# Editing an antibody Fv against a Nitratiruptor lipoprotein component

The target is the ABC-type transport auxiliary lipoprotein component domain-containing protein from Nitratiruptor; the sequence shown may be one domain of it: MRFVWLIALLMMGCAQKVYHQPYIETTAHYHTKIFIGVADVELPDYLLIDKILVQEESERFIDFALAGEPDELLTKRLIAYLRSYLGNENVLHYPWEGDKVPRCIVKLHVDAIYIHADQLVIEGYYFDKKFVVKKDLQENIQQTFDSALQNLYAMVAKDVAKRCLHKKIDAN

Starting antibody Fv, with residues counted sequentially along each chain: VH: QVKLVQSGAEVKKPGASVKVSCKASGYIFTKFTYAWVRQAPGQGLEWIGEIQLYKGKINYAQKFQGRATMTADTSTSTVYMELSSLRSEDTAVYYCARGGRSSGYYGVWGQGTTVTVSS VL: DIQMTQSPSSLSASVGDRVTITCQASQDIFNFLNWYQQKPGKAPKLLIYYAFALQSGVPSRFSGSGSGTDYTFTISSLQPEDIATYYCQQDHNYPRTFGGGTKVEIK

In silico complex, binder last:
Amino acid sequence: MRFVWLIALLMMGCAQKVYHQPYIETTAHYHTKIFIGVADVELPDYLLIDKILVQEESERFIDFALAGEPDELLTKRLIAYLRSYLGNENVLHYPWEGDKVPRCIVKLHVDAIYIHADQLVIEGYYFDKKFVVKKDLQENIQQTFDSALQNLYAMVAKDVAKRCLHKKIDAN
Amino acid sequence: QVKLVQSGAEVKKPGASVKVSCKASGYIFTKFTYAWVRQAPGQGLEWIGEIQLYKGKINYAQKFQGRATMTADTSTSTVYMELSSLRSEDTAVYYCARGGRSSGYYGVWGQGTTVTVSS
Amino acid sequence: DIQMTQSPSSLSASVGDRVTITCQASQDIFNFLNWYQQKPGKAPKLLIYYAFALQSGVPSRFSGSGSGTDYTFTISSLQPEDIATYYCQQDHNYPRTFGGGTKVEIK
Repeated sequence: MRFVWLIALLMMGCAQKVYHQPYIETTAHYHTKIFIGVADVELPDYLLIDKILVQEESERFIDFALAGEPDELLTKRLIAYLRSYLGNENVLHYPWEGDKVPRCIVKLHVDAIYIHADQLVIEGYYFDKKFVVKKDLQENIQQTFDSALQNLYAMVAKDVAKRCLHKKIDAN
Repeated sequence: QVKLVQSGAEVKKPGASVKVSCKASGYIFTKFTYAWVRQAPGQGLEWIGEIQLYKGKINYAQKFQGRATMTADTSTSTVYMELSSLRSEDTAVYYCARGGRSSGYYGVWGQGTTVTVSS
Repeated sequence: DIQMTQSPSSLSASVGDRVTITCQASQDIFNFLNWYQQKPGKAPKLLIYYAFALQSGVPSRFSGSGSGTDYTFTISSLQPEDIATYYCQQDHNYPRTFGGGTKVEIK
């Protein structure tokens, strides 16, 4: 349970708050080969920087850095989560090259990330469904966000299974 | 807040070219997609093309391929559209619009630039 | 190219009426469908994106619905300031394409 890269990070000192990609569930719930497109996650303008801004109930923001562009990271993590949850390597970034027709396209919109009543809140929609994900604040805002994001991705994955999958036994 | 300000009206003769500018306010200029849309008098909206600045990708409607050229200048936060070999049917109001990062829904529009092509 | 067929081309309604405009795509556009309002001499204004998402600052009397190839825009209670031409537009594929527009007038 010791990572050599964790030791290297500690030895380099603490320059800023940097998070790796969100946690991914590794347990597959299905097995399918249908093509599912994942469009770029849509973020409001204030989140299109190299960090996540969380609006407090005042007009202030709390931030934490990401290792890359937020929309790209959230998109890659969503794809990885859906691949793992669905047992399906044909969950791909959309649009793609060629003539493959997707069964579904997943477009996740995040409208706001804020703190309310001691909870981190993520609001948005996907498909035709509005969502609100809430997570009780912990000392580490980045850990709170990662937990909220996992709950969101689990919701998306369950709805993708309901809307896009047919129950099939994969012969190949 | 992002704001798009376009260059002034143009009067051109058939066969000439026109270059319309669209200046964006804001230091996040390169993170978005910009489109050009025109509207002939009394007509609907016609999509010309779109430039994705963060990837440097450009797409044109087939009708304008070979006549329209879209460019950008990041030092001035300005996008351009040049239309060559003008004809009278190119008389229109030309709008620039900002989409999302890669999304083509246009939440911010310029004021429009009237281009009149007449002999 | 994805063709967008918008209906009706014009309509007249009284203040307070429910107004419905439809848009049909030539293929599945996976909810990548947007609605714009344009008043004479003005640039278009985005009202709805992703078929049903209300743009910030847009009154709640505007709504969108639909899926696949068939989409609907609704004004629940027409107001005098809603007199405009309305356009649908898909952003599923390139080129982006607009519907022909629907001119909304007061009786």

No one has measured binding here: the structures and the effects described are both computed by a structure prediction model.

## Light CDR3 beside target Tyr94

The first mutant changes light histidine 92 to leucine, in CDR3. It is a better predicted binder than the starting design and becomes the current lead. His92 lies against target Tyr94, and Leu92 does the same, so the direct contact hardly changes. Elsewhere, light Asp28 gains a salt bridge with target Lys167, light Phe30 reaches target Cys104, and light Phe32 reaches target Ala39. Leucine's greasy side chain probably suits the tyrosine ring at least as well as histidine's more polar one.

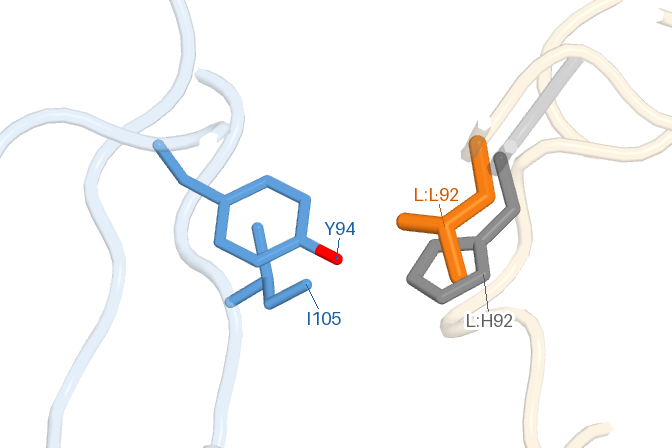
Light histidine 92 to leucine, with the old side chain in gray, the new one in orange, and target Tyr94 and Ile105 in blue. Each close-up shows one of several predicted models, with close polar atoms joined by dashes; the text counts only contacts that most of the models share.

The next mutant takes the same position from leucine 92 to phenylalanine. This edit is predicted to be severely damaging, and the current lead stays as it was. Leu92 rests on target Tyr94, but the model cannot settle on a placement for the phenylalanine version, so there are no new contacts to compare. One plausible reading is that the larger ring is too bulky for this spot.

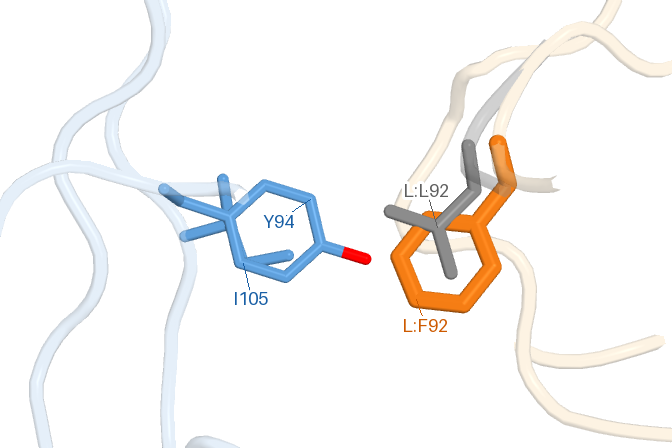
Light leucine 92 to phenylalanine, drawn with target Tyr94 and Ile105.

## Light CDR1 and heavy CDR3

Two edits come together in the next mutant: heavy serine 103 to lysine, in CDR3, and light phenylalanine 30 to asparagine, in CDR1. The pair is predicted to impair binding badly, and it is not carried forward. In the current lead, heavy Ser103 hydrogen-bonds to target Glu42 and Lys107, while light Phe30 sits against target Pro102, Cys104 and Ile105. Neither replacement gets a reliable placement. Polar asparagine may be a poor stand-in for phenylalanine on that largely nonpolar surface, but this mutant cannot say which edit does the harm.

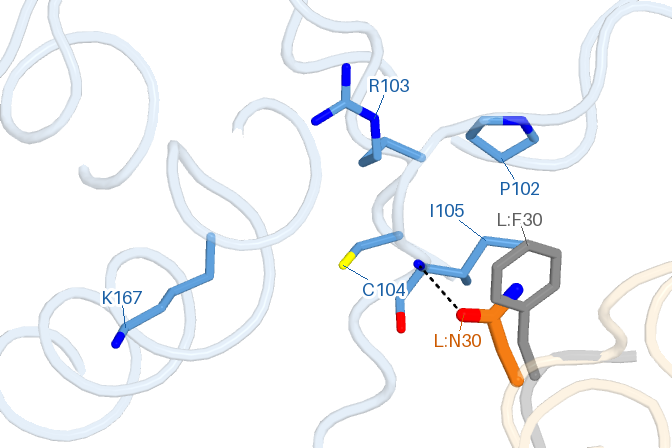
Light phenylalanine 30 to asparagine, near target Pro102, Arg103, Cys104, Ile105 and Lys167.

Heavy tyrosine 105 to lysine, also in CDR3, is a single edit. It is predicted to improve binding, and this mutant becomes the current lead. Tyr105 touches target Glu42 and hydrogen-bonds to it; Lys105 forms a salt bridge with the same glutamate. Heavy Ser103 loses its own hydrogen bond to Glu42 in the process. The likely gain is the pairing of opposite charges, which appears to outweigh that loss.

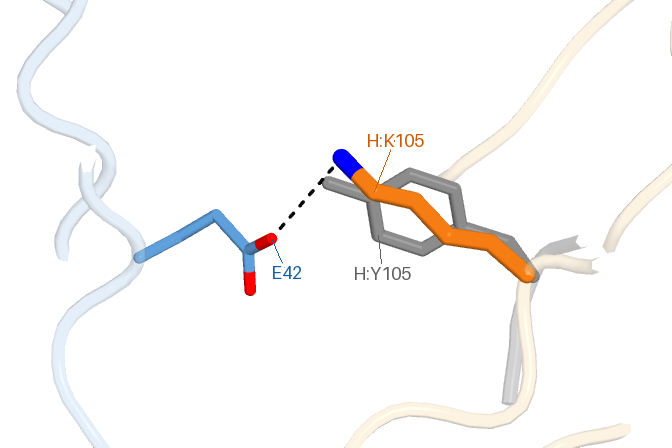
Heavy tyrosine 105 to lysine, facing target Glu42.

## Both CDR2 loops and the charged heavy CDR3

The next mutant pairs heavy tyrosine 54 to alanine with light phenylalanine 52 to valine, one edit in each chain's CDR2. Together they are predicted to be tolerated, with no clear change, and the current lead is kept. Heavy Tyr54 contacts target Glu69 and Glu72 and hydrogen-bonds to Glu72; Ala54 holds no lasting contact. Light Phe52 spans target Tyr125, Phe127 and Asp128, whereas Val52 keeps only Asp128. Light Tyr50 also leaves Tyr125. Against these losses, heavy Arg101 gains a salt bridge with target Glu72, heavy Ser103 a hydrogen bond to Glu42, and light Tyr49 a contact with His109. Those gains may offset the losses.

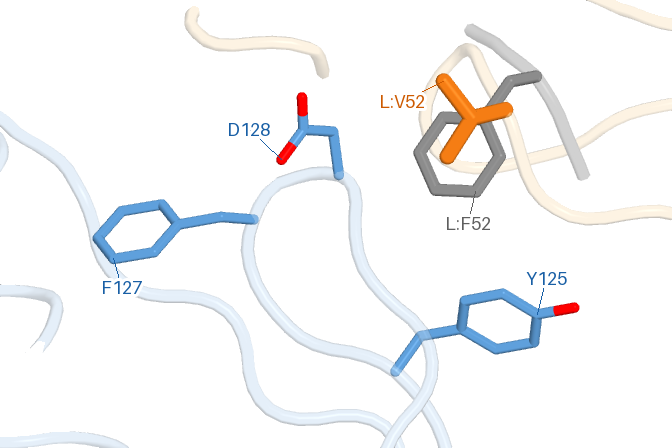
Light phenylalanine 52 to valine, with target Tyr125, Phe127 and Asp128.

Heavy arginine 98 to valine, in CDR3, is likewise predicted to be tolerated: the mutant ranks level with the current lead and does not replace it. Arg98 makes a salt bridge with target Asp45, which valine cannot do, and Val98 finds no steady partner. Heavy Lys31 also drops its hydrogen bond to the backbone of target Leu48. The contacts alone would suggest a cost, and they do not explain why none appears.

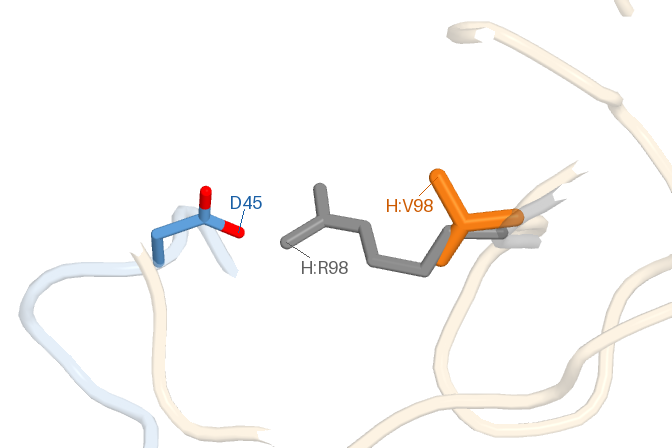
Heavy arginine 98 to valine, beside target Asp45.

Heavy lysine 105 to glutamate and light leucine 92 to tyrosine, both in CDR3 loops, are tried as a pair. The mutant is a far poorer predicted binder, so the current lead stands. Lys105 has its salt bridge with target Glu42, and Leu92 its contact with target Tyr94; neither new side chain is placed with any certainty. Glutamate would probably be repelled by Glu42, but the tyrosine could be at fault too, and the pair leaves their shares unknown.

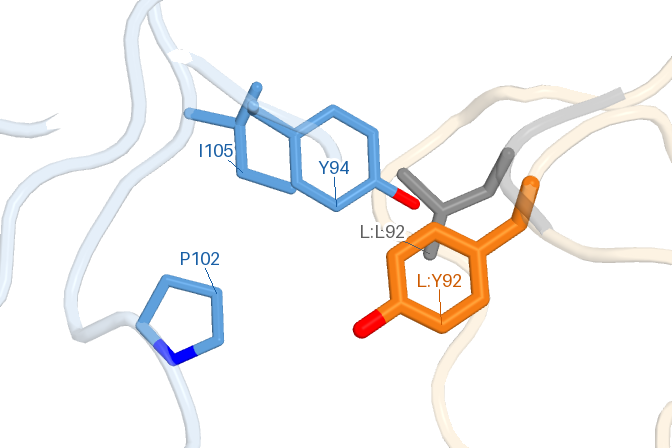
Light leucine 92 to tyrosine, drawn with target Tyr94, Pro102 and Ile105.

## Light CDR1 and its framework neighbor

Light phenylalanine 30 to leucine is tested alone. It is expected to reduce affinity sharply, and the current lead is unchanged. Phe30 lies across target Pro102, Cys104 and Ile105, while Leu30 ends up without a dependable pose. Since leucine is also nonpolar, greasiness by itself does not seem to be enough here; the aromatic ring is probably what matters.

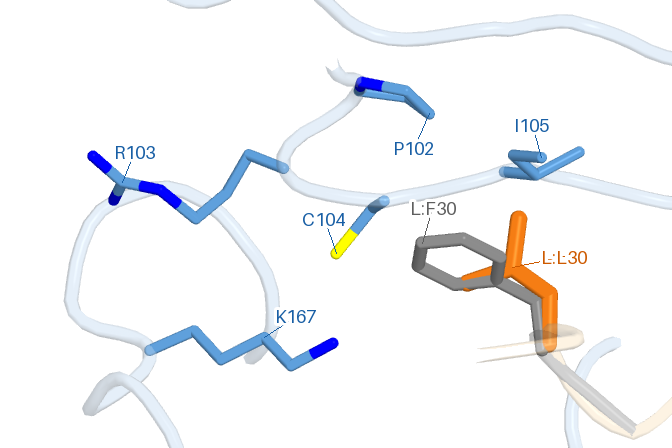
Light phenylalanine 30 to leucine, laid onto the earlier design's pose, with target Pro102, Arg103, Cys104, Ile105 and Lys167.

Another double mutant combines light phenylalanine 32 to serine, in CDR1, with light tyrosine 49 to asparagine, in the framework. The two edits are predicted to be neutral overall, and the current lead remains. Phe32 touches target Ala39, Ile105 and Lys107, and Ser32 gives all of that up. Tyr49 only grazes target Tyr125, whereas Asn49 hydrogen-bonds to it. That new bond may compensate for the lost contacts, though the two effects are not separated.

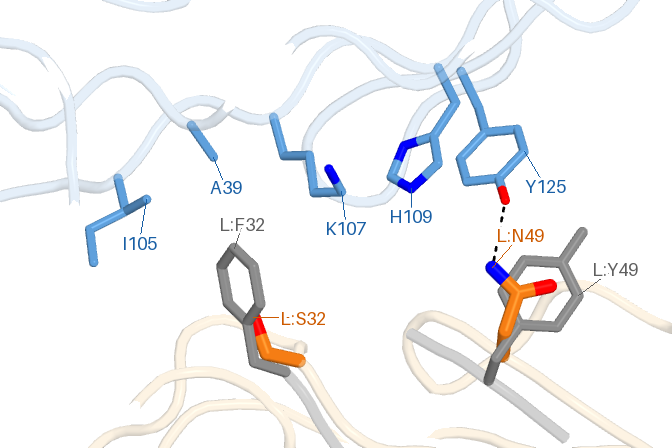
Light phenylalanine 32 to serine and tyrosine 49 to asparagine, with target Ala39, Ile105, Lys107, His109 and Tyr125.

Back at position 30, the edit is light phenylalanine 30 to tyrosine. It is predicted to be about as good as the current lead, which is retained. Tyr30 still sits against target Pro102 and Ile105 and adds a hydrogen bond to the backbone of Pro102, but it no longer contacts Cys104. Light Tyr49 picks up target His109. Keeping an aromatic ring is the likely reason this edit is accepted.

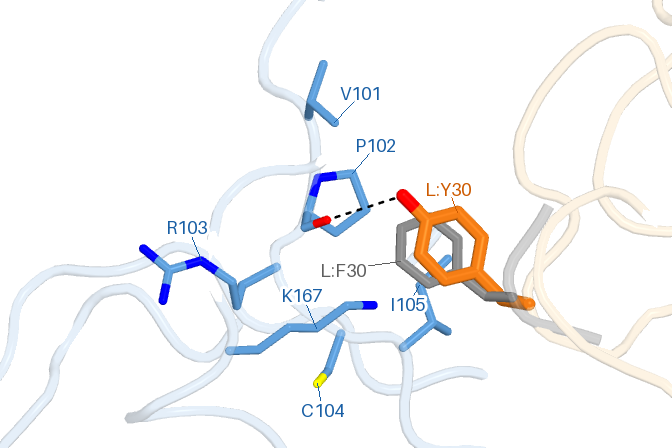
Light phenylalanine 30 to tyrosine, near target Val101, Pro102, Arg103, Cys104, Ile105 and Lys167.

## Heavy loops over the acidic side of the target

Heavy isoleucine 28 to tyrosine, in CDR1, makes no real difference to predicted binding, so it is not adopted. Ile28 only brushes target Leu48 and Ile49; Tyr28 settles more firmly against Ile49. Position 28 seems to lie at the margin of the interface, where a somewhat better contact counts for little.

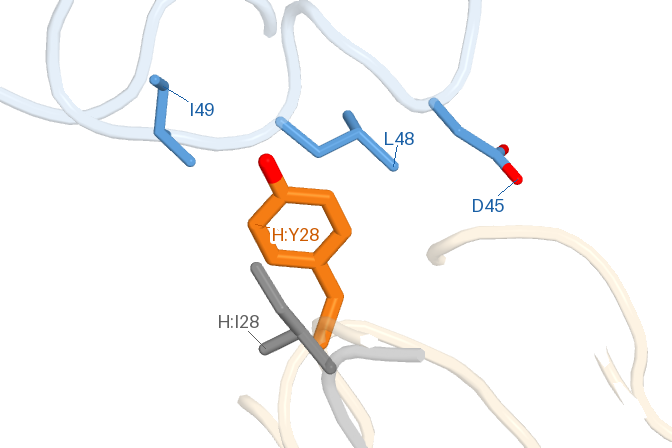
Heavy isoleucine 28 to tyrosine, near target Asp45, Leu48 and Ile49.

Heavy serine 102 to aspartate, in CDR3, is predicted to be damaging, and the current lead is kept. Ser102 hydrogen-bonds to target Asp40. Asp102 still touches that residue, but it brings a second negative charge close to the first. Repulsion between the two acids is the probable cause.

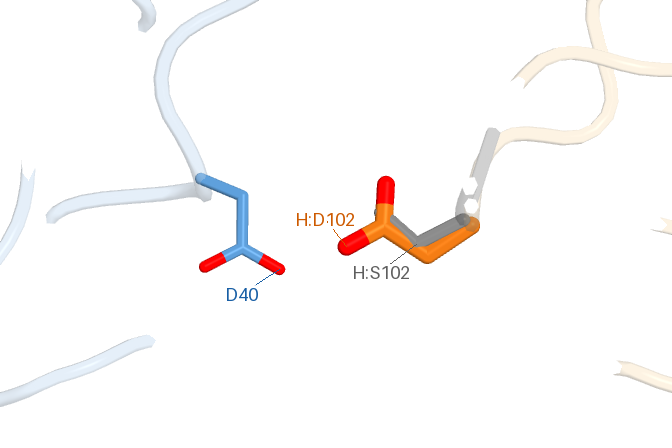
Heavy serine 102 to aspartate, facing target Asp40.

With heavy tyrosine 54 to glutamine, position 54 in CDR2 is changed on its own. The edit is predicted to be tolerated, ranking about equal to the current lead without displacing it. Tyr54's contacts with target Glu69 and Glu72, and its hydrogen bond to Glu72, give way to a faint touch on Glu69. Tyr54's contacts therefore look worth less than their number suggests.

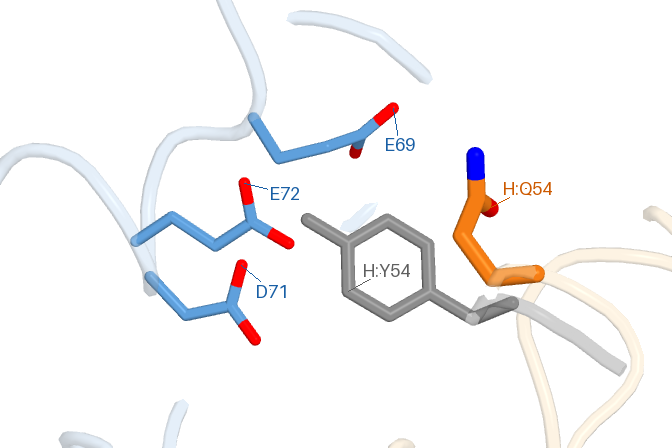
Heavy tyrosine 54 to glutamine, with target Glu69, Asp71 and Glu72.

## Light residues 31 and 52 near target Phe127

The next mutant joins light asparagine 31 to tyrosine, in CDR1, with light phenylalanine 52 to tryptophan, in CDR2. The combination is predicted to be advantageous and becomes the current lead. Asn31 has no steady contact with the target, while Tyr31 reaches target Phe127 and Asp128. Phe52 already lies on Tyr125, Phe127 and Asp128; Trp52 keeps Tyr125 and Asp128, adds Lys130, and hydrogen-bonds to the backbone of Phe127. Light Phe30 also gains target Arg103, and light Tyr50 gains a hydrogen bond to the Phe127 backbone. More aromatic surface over this part of the target is a reasonable explanation, but the edits' separate contributions are unknown.

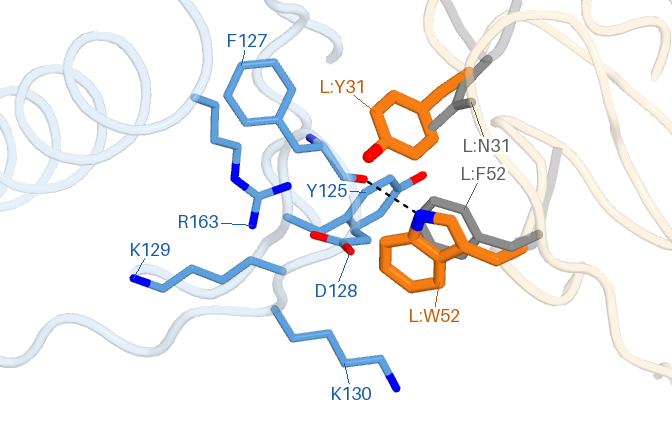
Light asparagine 31 to tyrosine and phenylalanine 52 to tryptophan, with target Tyr125, Phe127, Asp128, Lys129, Lys130 and Arg163.

## Heavy positions 102 and 54, with light position 32

Heavy serine 102 to asparagine has little predicted effect, and the current lead does not change. Ser102's hydrogen bond to target Asp40 is replaced by simple contact between Asn102 and the same residue. Asparagine is uncharged, which may be why it is accepted beside an acid.

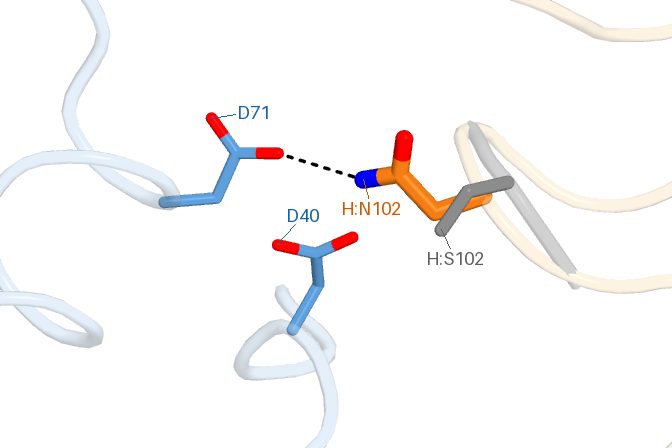
Heavy serine 102 to asparagine, near target Asp40 and Asp71.

The next pair is heavy tyrosine 54 to phenylalanine, in CDR2, and light phenylalanine 32 to proline, in CDR1. This mutant is a poorer predicted binder than the current lead, which stays in place. Phe54 loses the hydrogen bond to target Glu72 and merely skims that residue. Pro32 gives up Phe32's contacts with target Ala39, Ile105 and Lys107, although light Asn93 gains contact with Tyr94. Similar losses were tolerated in earlier mutants at both positions, so contacts alone do not account for the drop. Proline's restriction of the backbone is a possible culprit, but it is not isolated here.

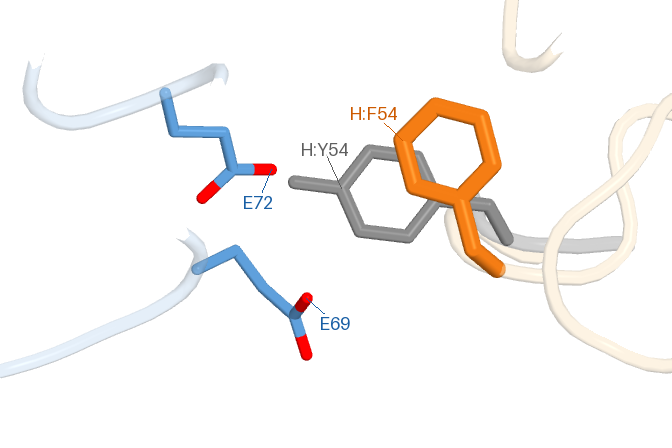
Heavy tyrosine 54 to phenylalanine, with target Glu69 and Glu72.

## The final design and what this target wants

The overall best design carries heavy lysine 105 and light tyrosine 31, tryptophan 52 and leucine 92. It is predicted to be far superior to the starting antibody.

Final antibody Fv: VH: QVKLVQSGAEVKKPGASVKVSCKASGYIFTKFTYAWVRQAPGQGLEWIGEIQLYKGKINYAQKFQGRATMTADTSTSTVYMELSSLRSEDTAVYYCARGGRSSGKYGVWGQGTTVTVSS VL: DIQMTQSPSSLSASVGDRVTITCQASQDIFYFLNWYQQKPGKAPKLLIYYAWALQSGVPSRFSGSGSGTDYTFTISSLQPEDIATYYCQQDLNYPRTFGGGTKVEIK

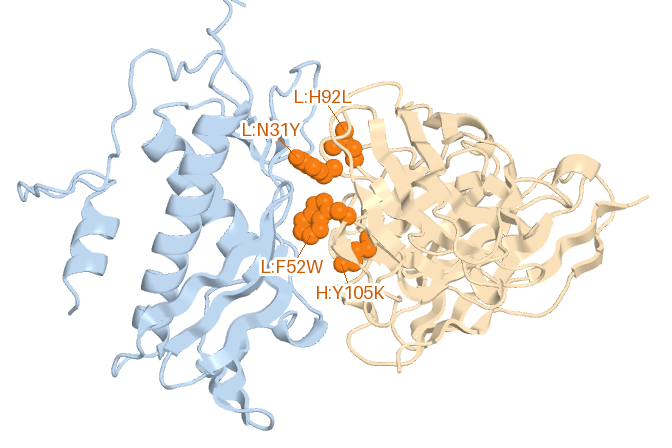
The whole final complex, with the target in pale blue, the binder in pale orange, and the side chains that differ from the start as orange spheres.

The predictions favor a light chain that offers aromatic and nonpolar side chains, and a heavy chain that offers positive charge or small, uncharged polar groups.

On the light chain, position 30 is the most demanding. It wants an aromatic ring against target Pro102 and Ile105: phenylalanine and tyrosine rank alike, and leucine alone is far worse. Position 92 favors leucine against target Tyr94. Histidine ranks lower, phenylalanine is strongly disfavored, and tyrosine failed only in company with another edit. Tyrosine 31 and tryptophan 52 are favored as a pair around target Tyr125, Phe127 and Asp128, with no verdict on either alone. Position 32 appears flexible, since serine was tolerated alongside a framework edit, but proline there deserves caution.

On the heavy chain, lysine 105 is favored opposite target Glu42. Position 102, beside target Asp40, accepts serine or asparagine but not aspartate. Avoiding acids near the target's acidic residues is therefore sensible; glutamate at 105 fits that pattern, though it was tested only with a second edit. Lys31, Lys55 and Arg101 also form salt bridges with target acids in the final model, but none of them was varied.

Not every contact is worth defending. Heavy positions 28, 54 and 98 each accept a single substitution with little predicted change, even when a salt bridge or hydrogen bond disappears. For further designs, the predictions favor protecting light 30 and 92 first, keeping heavy 105 positive, and using the tolerant positions for other needs.